# Tuning a minibinder against a Geminicoccaceae response regulator

The binder covers a mostly helical surface on a response regulator from Geminicoccaceae. Acidic side chains and an arginine lie there alongside a tyrosine, a methionine and small alanines, so the surface offers both charge pairing and nonpolar packing.

Target sequence: MTVVKQASVSPASGSRPTLLLVDDDAPLRRNLTLQLEREGYGVVQAASLREAYETTAETIPDAAVIDLNLEDGHGMELIDALLDMKQDMRIVVLTGYDSIASSILATKAGAVGYLAKPPRLEEMLAILRGDTPADQPPEELPMSADRIRWEYIQRVFEQCERNVSETARRLNMHRRTLQRILSKRAPR

Starting minibinder, 66 residues: SNVPPREQRIVIKQLRRLIKMIKSREDYERTREAILRIARLGLLPPEMIERLLREAERAYEEWLRQ

The two are predicted to dock like this:
């Protein structure tokens, strides 16, 4: 009976944890919702900062996945609002390459982590579940700009189903340049 | 003094964030509906609901003067 029950946030135990998902990309939002629901989350969607405030007026989420670039505002405002509601909320911030600096600054408060869009489910879950140091990369400290760029390229590559030509088009770079980058190990 | 419970203060803060975002008639109408939904759910006392509705109206009127 003294075993810590329900004190740890686990999507597989007890009542379903509520997750706020905020992104204006409807296909991505639908895809992530399906994935997160299969993992035991009760997902509440919002396409904008306004919708997120409307939703969180009714329900305090247990966790959130948030795009920083929202049409009607900046996701940093939402992060501040969510942490005011629940100081230890697990928040995944989804970034494009051009917002990585903002994402680094956002990690100063609480249990906030960031991932480049498009995110991989396993990496989102690691942040959302507060996985142990074995699951945390040693680079919980700020990543280098080279590492951030490398990780973004890798994610686009995976989303293009590892199609080099399509990836190069999406990244607006020459195919030869991309092939060279993909042949290297992750930078530090 | 009558300090609302923490849960009510959170709801009030979120509604006031919506009020600050009023920049059109549509924003105002959506904000009013959000406040009225909170009332239907019983999450705030009626006096606070009336206060928030007045705050939304004032914010909309102030926006119109710009």
């Amino acid at each position: 009976m003294t075993v810590v029950k329900q004190a740890s946030v686990s999507p597989a135990s007890g009542s379903r944890p509520t997750l706020l998902l905020v992104d204006d990309d409807a296909p991505l939002r639908r895809n992530l919702t399906l994935q997160l629901e299969r993992e035991g989350y009760g997902v509440v969607q919002a396409a904008s900062l306004r919708e997120a405030y409307e939703t969180t007026a009714e329900t305090i989420p247990d966790a959130a996945v948030i795009d920083l670039n929202l049409e009607d505002g900046h996701g940093m405002e939402l992060i501040d609002a969510l942490l005011d509601m629940k100081q230890d909320m697990r928040i995944v911030v989804l970034t494009g390459y051009d917002s990585i600096a903002s994402s680094i600054l956002a990690t100063k408060a609480g249990a906030v982590g960031y991932l480049a869009k498009p995110p991989r489910l396993e990496e989102m879950l690691a942040i959302l579940r507060g996985d142990t140091p074995a699951d945390q990369p040693p680079e919980e400290l700020p990543m280098s700009a080279d590492r951030i760029r490398w990780e973004y390229i890798q994610r686009v590559f995976e989303q293009c189903e590892r199609n080099v030509s399509e990836t190069a088009r999406r990244l607006n770079m020459h195919r030869r340049t991309l092939q060279r980058i993909l042949s290297k190990r992750a930078p530090r | 003094s009558n300090v609302p419970p923490r849960e009510q203060r959170i709801v009030i803060k979120q509604l006031r964030r919506l009020i600050k975002m009023i920049k059109s008639r549509e924003d105002y109408e959506r904000t009013r509906e959000a406040i009225l939904r909170i009332a239907r759910l019983g999450l705030l006392p009626p006096e606070m609901i009336e206060r928030l509705l007045r705050e939304a109206e004032r914010a909309y009127e102030e926006w119109l003067r710009q």

Two binder helices meet this surface. Helix 1 runs across the target from M85 and D84, past T56, A57 and Y53, to R50. Helix 2 faces the target's R50, E54 and E58.

Every structure and effect described here comes from computation, and none has been confirmed by experiment. Each step makes one mutation in the baseline, the best design so far, and compares the variant with it.

## 1. R30->L

For binding to the target, R30->L is predicted to be detrimental. In the baseline, R30 on binder helix 2 forms a salt bridge with the target's E54. Leucine is shorter and uncharged, so it cannot pair with a carboxylate, and the variant has no reliably modelled pose. Losing the charge pair is a likely cause. The starting design remains the baseline.

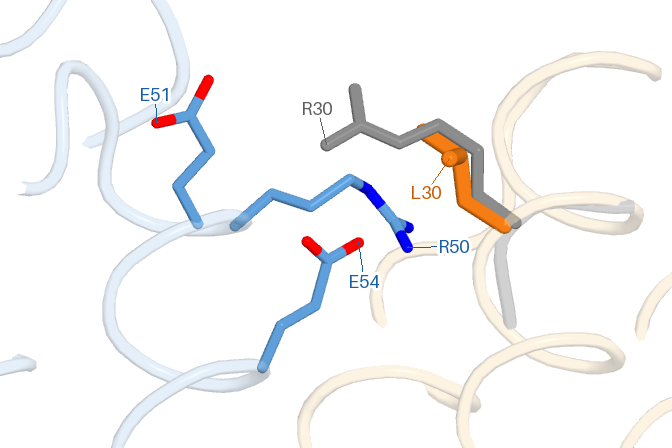
R30->L laid onto the earlier pose near target R50, E51 and E54, with the old side chain in gray, the new one in orange and target residues in blue. Dashes in these pictures mark polar contacts in a single prediction; the text follows the consensus of the predictions, so the two can differ.

## 2. K13->L

Under K13->L, predicted affinity for the target goes down sharply. K13, on binder helix 1, makes a salt bridge with the target's D84. Leucine offers that aspartate only hydrocarbon, and the modelled placement of the binder becomes uncertain. Leucine is comfortable in a helix, so the missing charge is a more plausible explanation than a disturbed backbone. K13 stays.

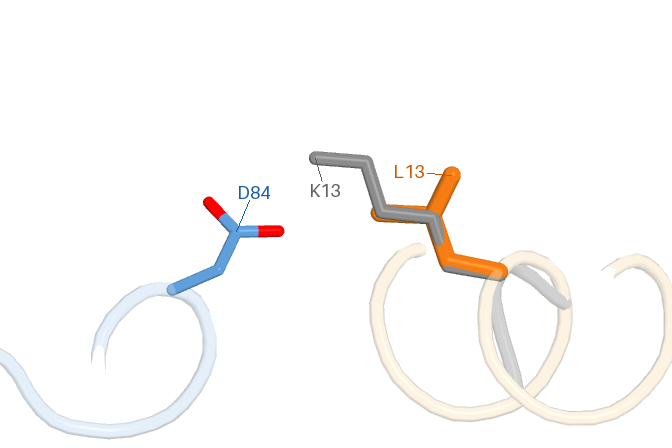
K13->L laid onto the earlier pose, beside target D84.

## 3. K13->V

Relative to the baseline, K13->V seems to strongly disfavor the modelled complex. Again no dependable pose emerges. Valine is smaller than leucine and branches nearer the backbone, but it is just as unable to pair with the target's D84. Similar results from two different nonpolar shapes suggest that this position needs the reach and positive charge of lysine, which is retained.

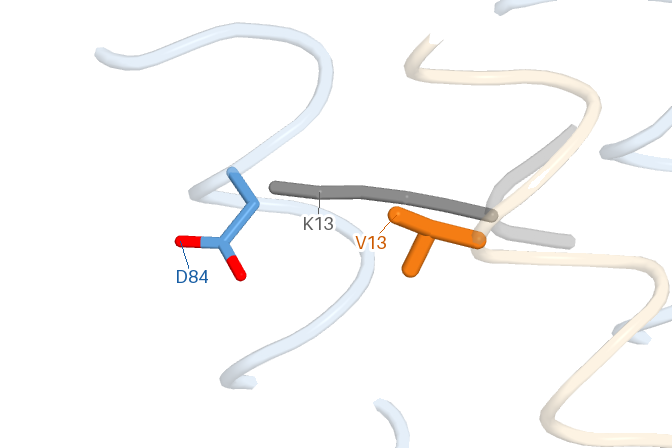
K13->V shown with target D84.

## 4. I12->T

With I12->T, the affinity prediction moves up. Position 12 lies on binder helix 1, and neither isoleucine nor threonine makes a lasting contact with the target, so the contacts do not explain the gain. Threonine keeps the branched shape while adding a hydroxyl group, and any benefit is presumably indirect. The T12 variant becomes the baseline.

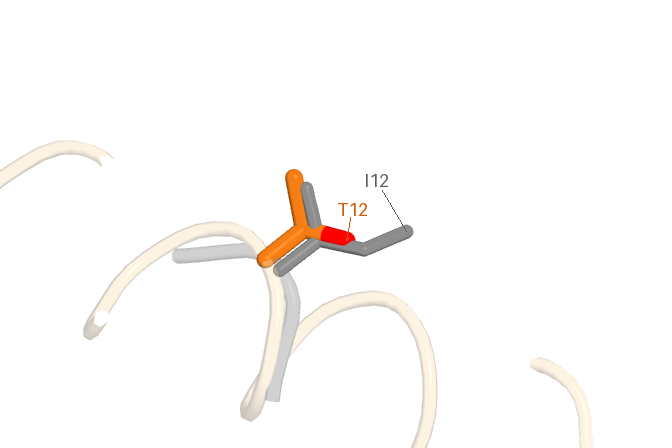
I12->T, with no target residue close enough to be drawn.

## 5. E33->A

Judged against the baseline, the E33->A variant's predicted hold on the target is neither appreciably firmer nor looser. E33 sits on binder helix 2 without steadily touching the target, and the same is true of alanine. Removing a negative charge might seem useful against an acidic surface, but this one apparently lies too far out of the way to matter. The mutation is not carried forward.

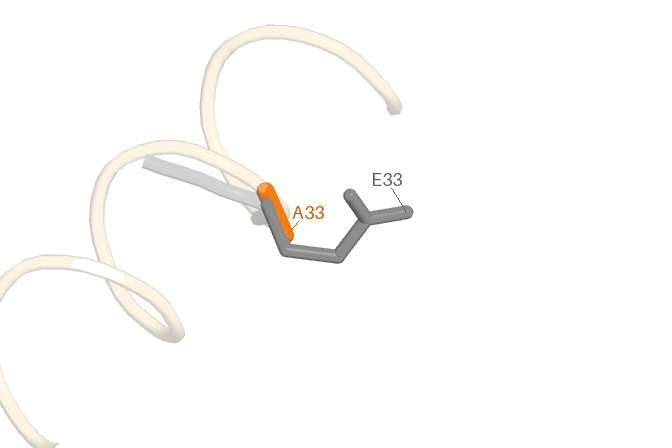
E33->A, with no target residue near enough to appear.

## 6. I10->L

The expectation is that I10->L weakens binding. In the baseline, I10 on binder helix 1 packs against the target's M85 and its loop residue I60. Leucine still meets M85 but no longer reaches I60. The two side chains have the same size and differ in where they branch, so isoleucine's shape probably fits this nonpolar patch better. I10 is kept.

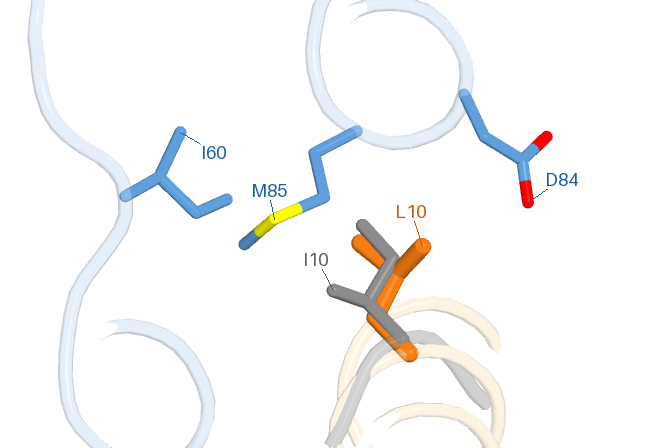
I10->L among target I60, D84 and M85.

## 7. A34->K

A34->K is computed to be detrimental to binding. The alanine, on binder helix 2, has no steady contact with the target. Lysine packs against the target's E54 and forms a salt bridge with its E58, while binder Q14 picks up packing against target T56.

These added contacts do not account for the decline. One possibility is that lysine competes for glutamates already paired with binder R30 and R37. A new salt bridge is not automatically a gain, and A34 stays.

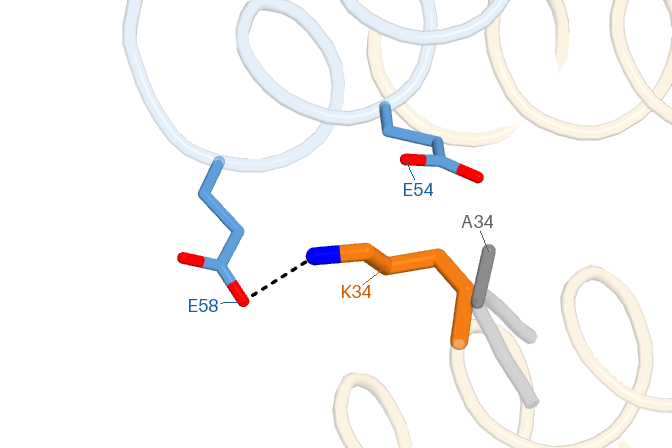
A34->K with target E54 and E58.

## 8. I38->V

Under I38->V, computed affinity for the target goes up. I38 on binder helix 2 rests against the target's A57, and valine preserves that contact with one carbon fewer. Meanwhile L15 on binder helix 1 regains packing against A57, a contact seen in the starting design but missing from the baseline. The smaller side chain may let both helices settle more closely around the alanine. V38 joins T12 in the new baseline.

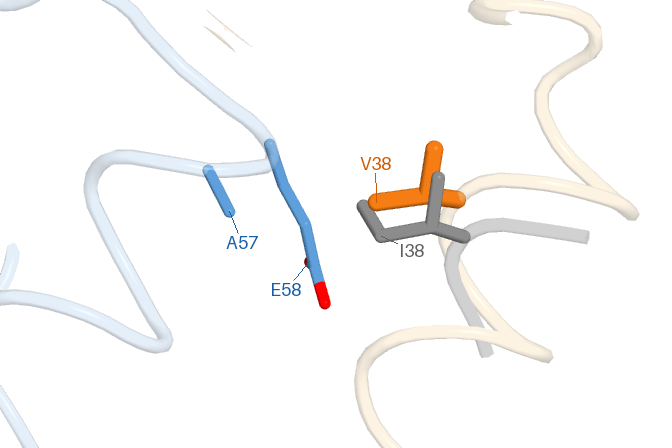
I38->V beside target A57 and E58.

## 9. Q14->L

Compared with the baseline, Q14->L appears to strongly disfavor complex formation in the prediction. Q14 on binder helix 1 does two jobs: it hydrogen-bonds to the target's T56 and packs against its A57 and M85. Leucine could supply nonpolar surface but cannot make the hydrogen bond, and the variant cannot be placed with confidence. The polar tip of glutamine probably helps position the helix, and Q14 is retained.

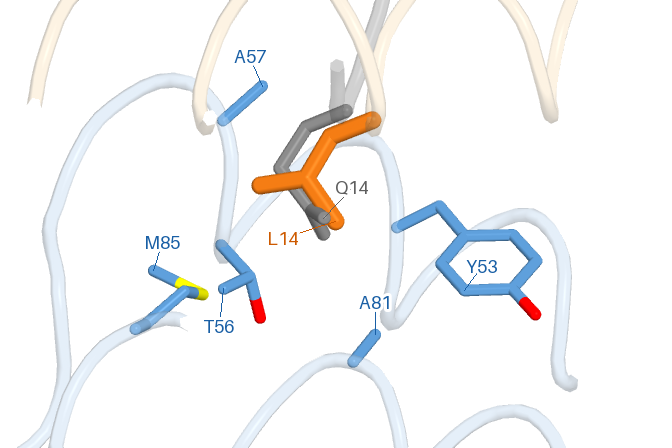
Q14->L surrounded by target Y53, T56, A57, A81 and M85.

## 10. R17->S

With R17->S, the affinity prediction moves steeply down. R17 on binder helix 1 lies against the target's Y53 and A81. Its modelled role is packing, a reminder that arginine provides a long hydrocarbon stem and a flat end group as well as a charge. Serine is probably much too short to cover the same surface, and the variant's pose is uncertain. The baseline is unchanged.

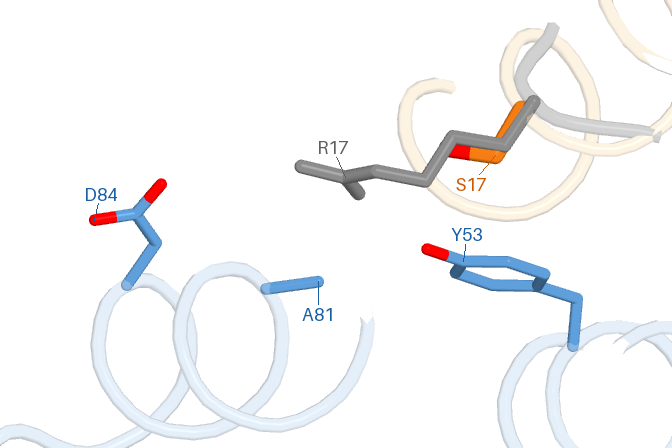
R17->S near target Y53, A81 and D84.

## 11. R30->Y

Measured against the baseline prediction, the R30->Y variant's hold on the target is expected to be far looser. In this baseline, binder R30 packs against the target's R50 as well as pairing with its E54. Tyrosine brings bulk and a hydroxyl group but no positive charge, and it yields no trustworthy pose. Together with leucine in step 1, this suggests that neutral side chains are poor substitutes for the salt bridge. R30 stays.

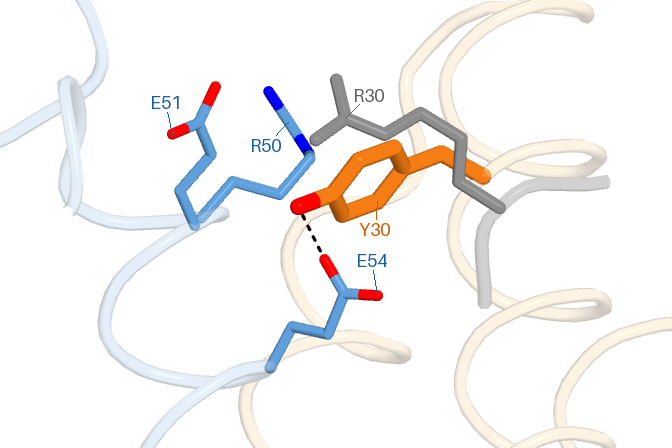
R30->Y near target R50, E51 and E54.

## 12. I22->K

The prediction is that I22->K weakens binding. I22 sits in the binder loop after helix 1 and only grazes the target's R50, as does the lysine that replaces it. The contacts therefore say little about the cause. A positive charge near R50 may be unwelcome, or isoleucine may help support the binder's own fold. The mutation is dropped.

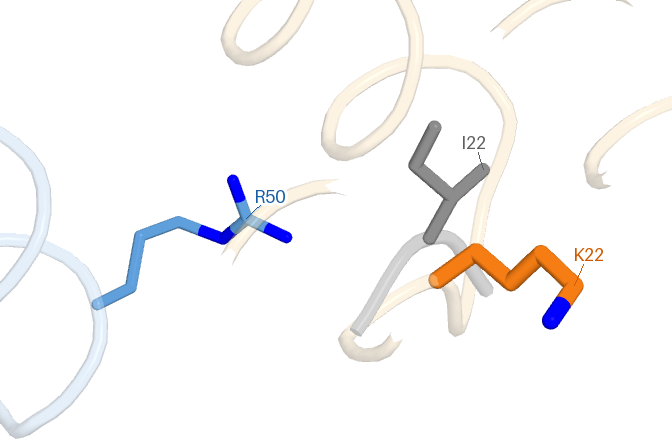
I22->K next to target R50.

## 13. L18->V

For predicted binding to the target, L18->V is highly detrimental. L18 on binder helix 1 packs against the target's R50, Y53 and E54. The shorter valine keeps Y53 and E54 but loses R50. The pose also shifts, and binder T31 loses its hydrogen bond to target R50. Leucine's fit seems to help set how the whole binder sits, which would explain why the effect spreads to helix 2. L18 is kept.

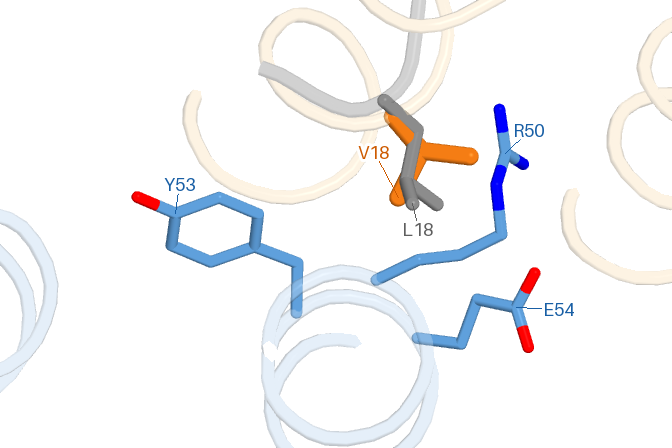
L18->V with target R50, Y53 and E54.

## 14. R17->F

Under R17->F, modelled affinity for the target goes down steeply. Phenylalanine might look like a suitable partner for the target's Y53, yet no reliable pose takes the place of arginine's packing on Y53 and A81. Since both a small polar residue and a large aromatic one fare badly, bulk alone is unlikely to be enough. Arginine's length, flexibility or charge may be what counts, and it remains in the baseline.

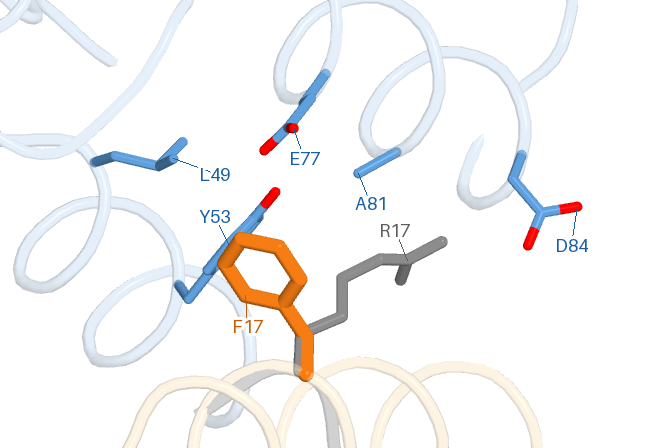
R17->F laid onto the earlier pose, with target L49, Y53, E77, A81 and D84.

## 15. R37->Y

Relative to the baseline, R37->Y is predicted to strongly disfavor complex formation. R37 on binder helix 2 both packs against the target's E58 and forms a salt bridge with it. Tyrosine cannot reproduce the charge pair, and the binder's position becomes uncertain. As at binder position 30, the target's glutamate appears to prefer a flexible, positive partner. R37 stays.

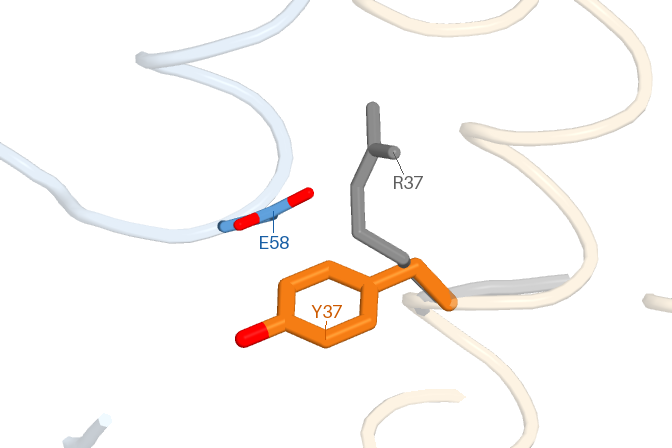
R37->Y laid onto the earlier pose, beside target E58.

## 16. L18->F

With L18->F, the affinity prediction drops far below the baseline. Phenylalanine puts a rigid ring where binder L18 nestles among the target's R50, Y53 and E54, and no convincing pose results. The ring is probably too bulky for the space. With the smaller valine also faring poorly, this site appears closely matched to leucine, which is retained.

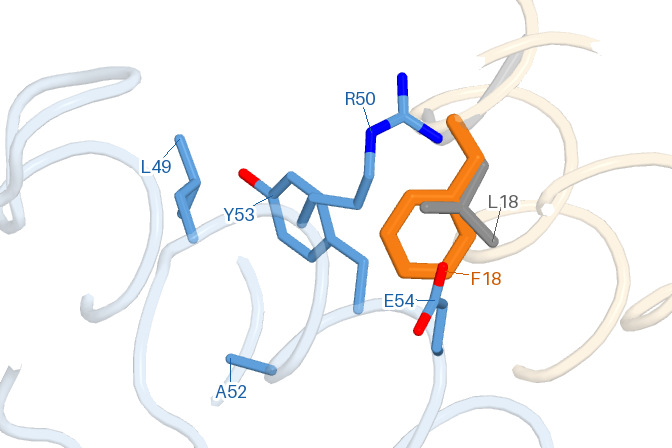
L18->F laid onto the earlier pose, among target L49, R50, A52, Y53 and E54.

## 17. V11->T

Judged against the baseline, the V11->T variant's predicted hold on the target is firmer. V11 on binder helix 1 only brushes the target's A57. Threonine has nearly the same shape but swaps a methyl group for a hydroxyl, which hydrogen-bonds to the backbone of A57. Turning a marginal contact into a specific one without adding bulk is the likely source of the gain. T11 is carried forward.

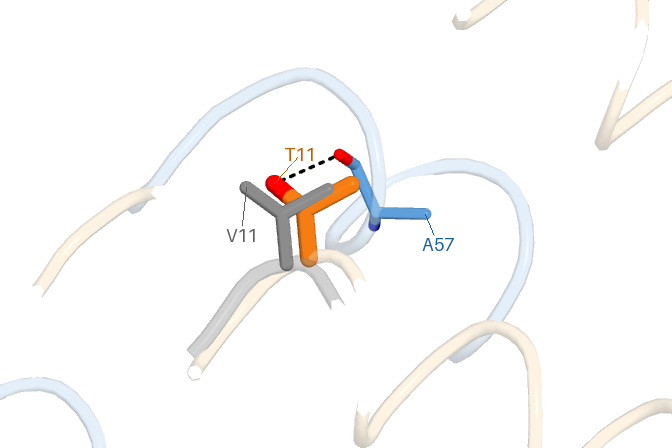
V11->T beside target A57.

## What this target wants from a binder

The best design combines V11->T, I12->T and I38->V. Its interface is modelled with confidence, and its predicted binding is far better than that of the starting design.

Final sequence: SNVPPREQRITTKQLRRLIKMIKSREDYERTREAILRVARLGLLPPEMIERLLREAERAYEEWLRQ

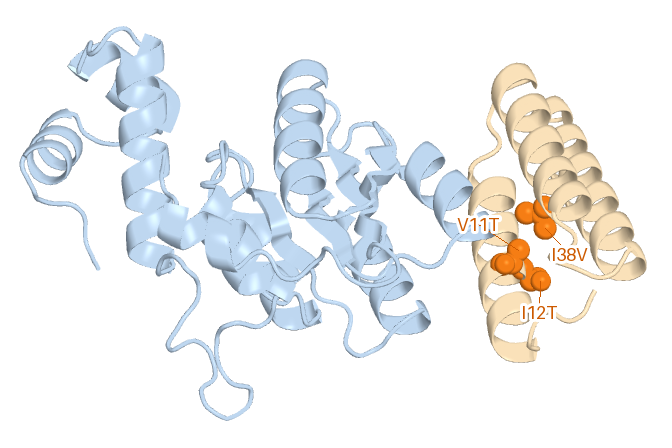
The whole final complex, with the target in pale blue, the binder in pale orange and the side chains that differ from the start as orange spheres.

The predictions favor long, positive side chains opposite the target's acidic residues: binder K13 for D84, R30 for E54 and R37 for E58. They also favor closely fitted packing along helix 1, with binder I10 on target I60 and M85, binder R17 on target Y53 and A81, and binder L18 among target R50, Y53 and E54.

Around the target's T56 and A57, the preference is for well-placed hydrogen bonds and modest bulk, supplied by binder Q14, T11 and V38. Threonine is also favored at binder position 12, for reasons the contacts do not reveal. Binder M21, D27 and T31 engage the target's R50, and binder R6 hydrogen-bonds to the backbone of target M85, but these positions are untested.

The predictions argue against neutral replacements for the binder's salt-bridging residues, against leucine at position 10 or 14, against serine or phenylalanine at 17, and against shrinking or enlarging L18. Extra lysines at 22 and 34 are also disfavored, even where one makes a new salt bridge. What they favor is keeping the existing charge pairs and refining the fit with small changes in shape and polarity.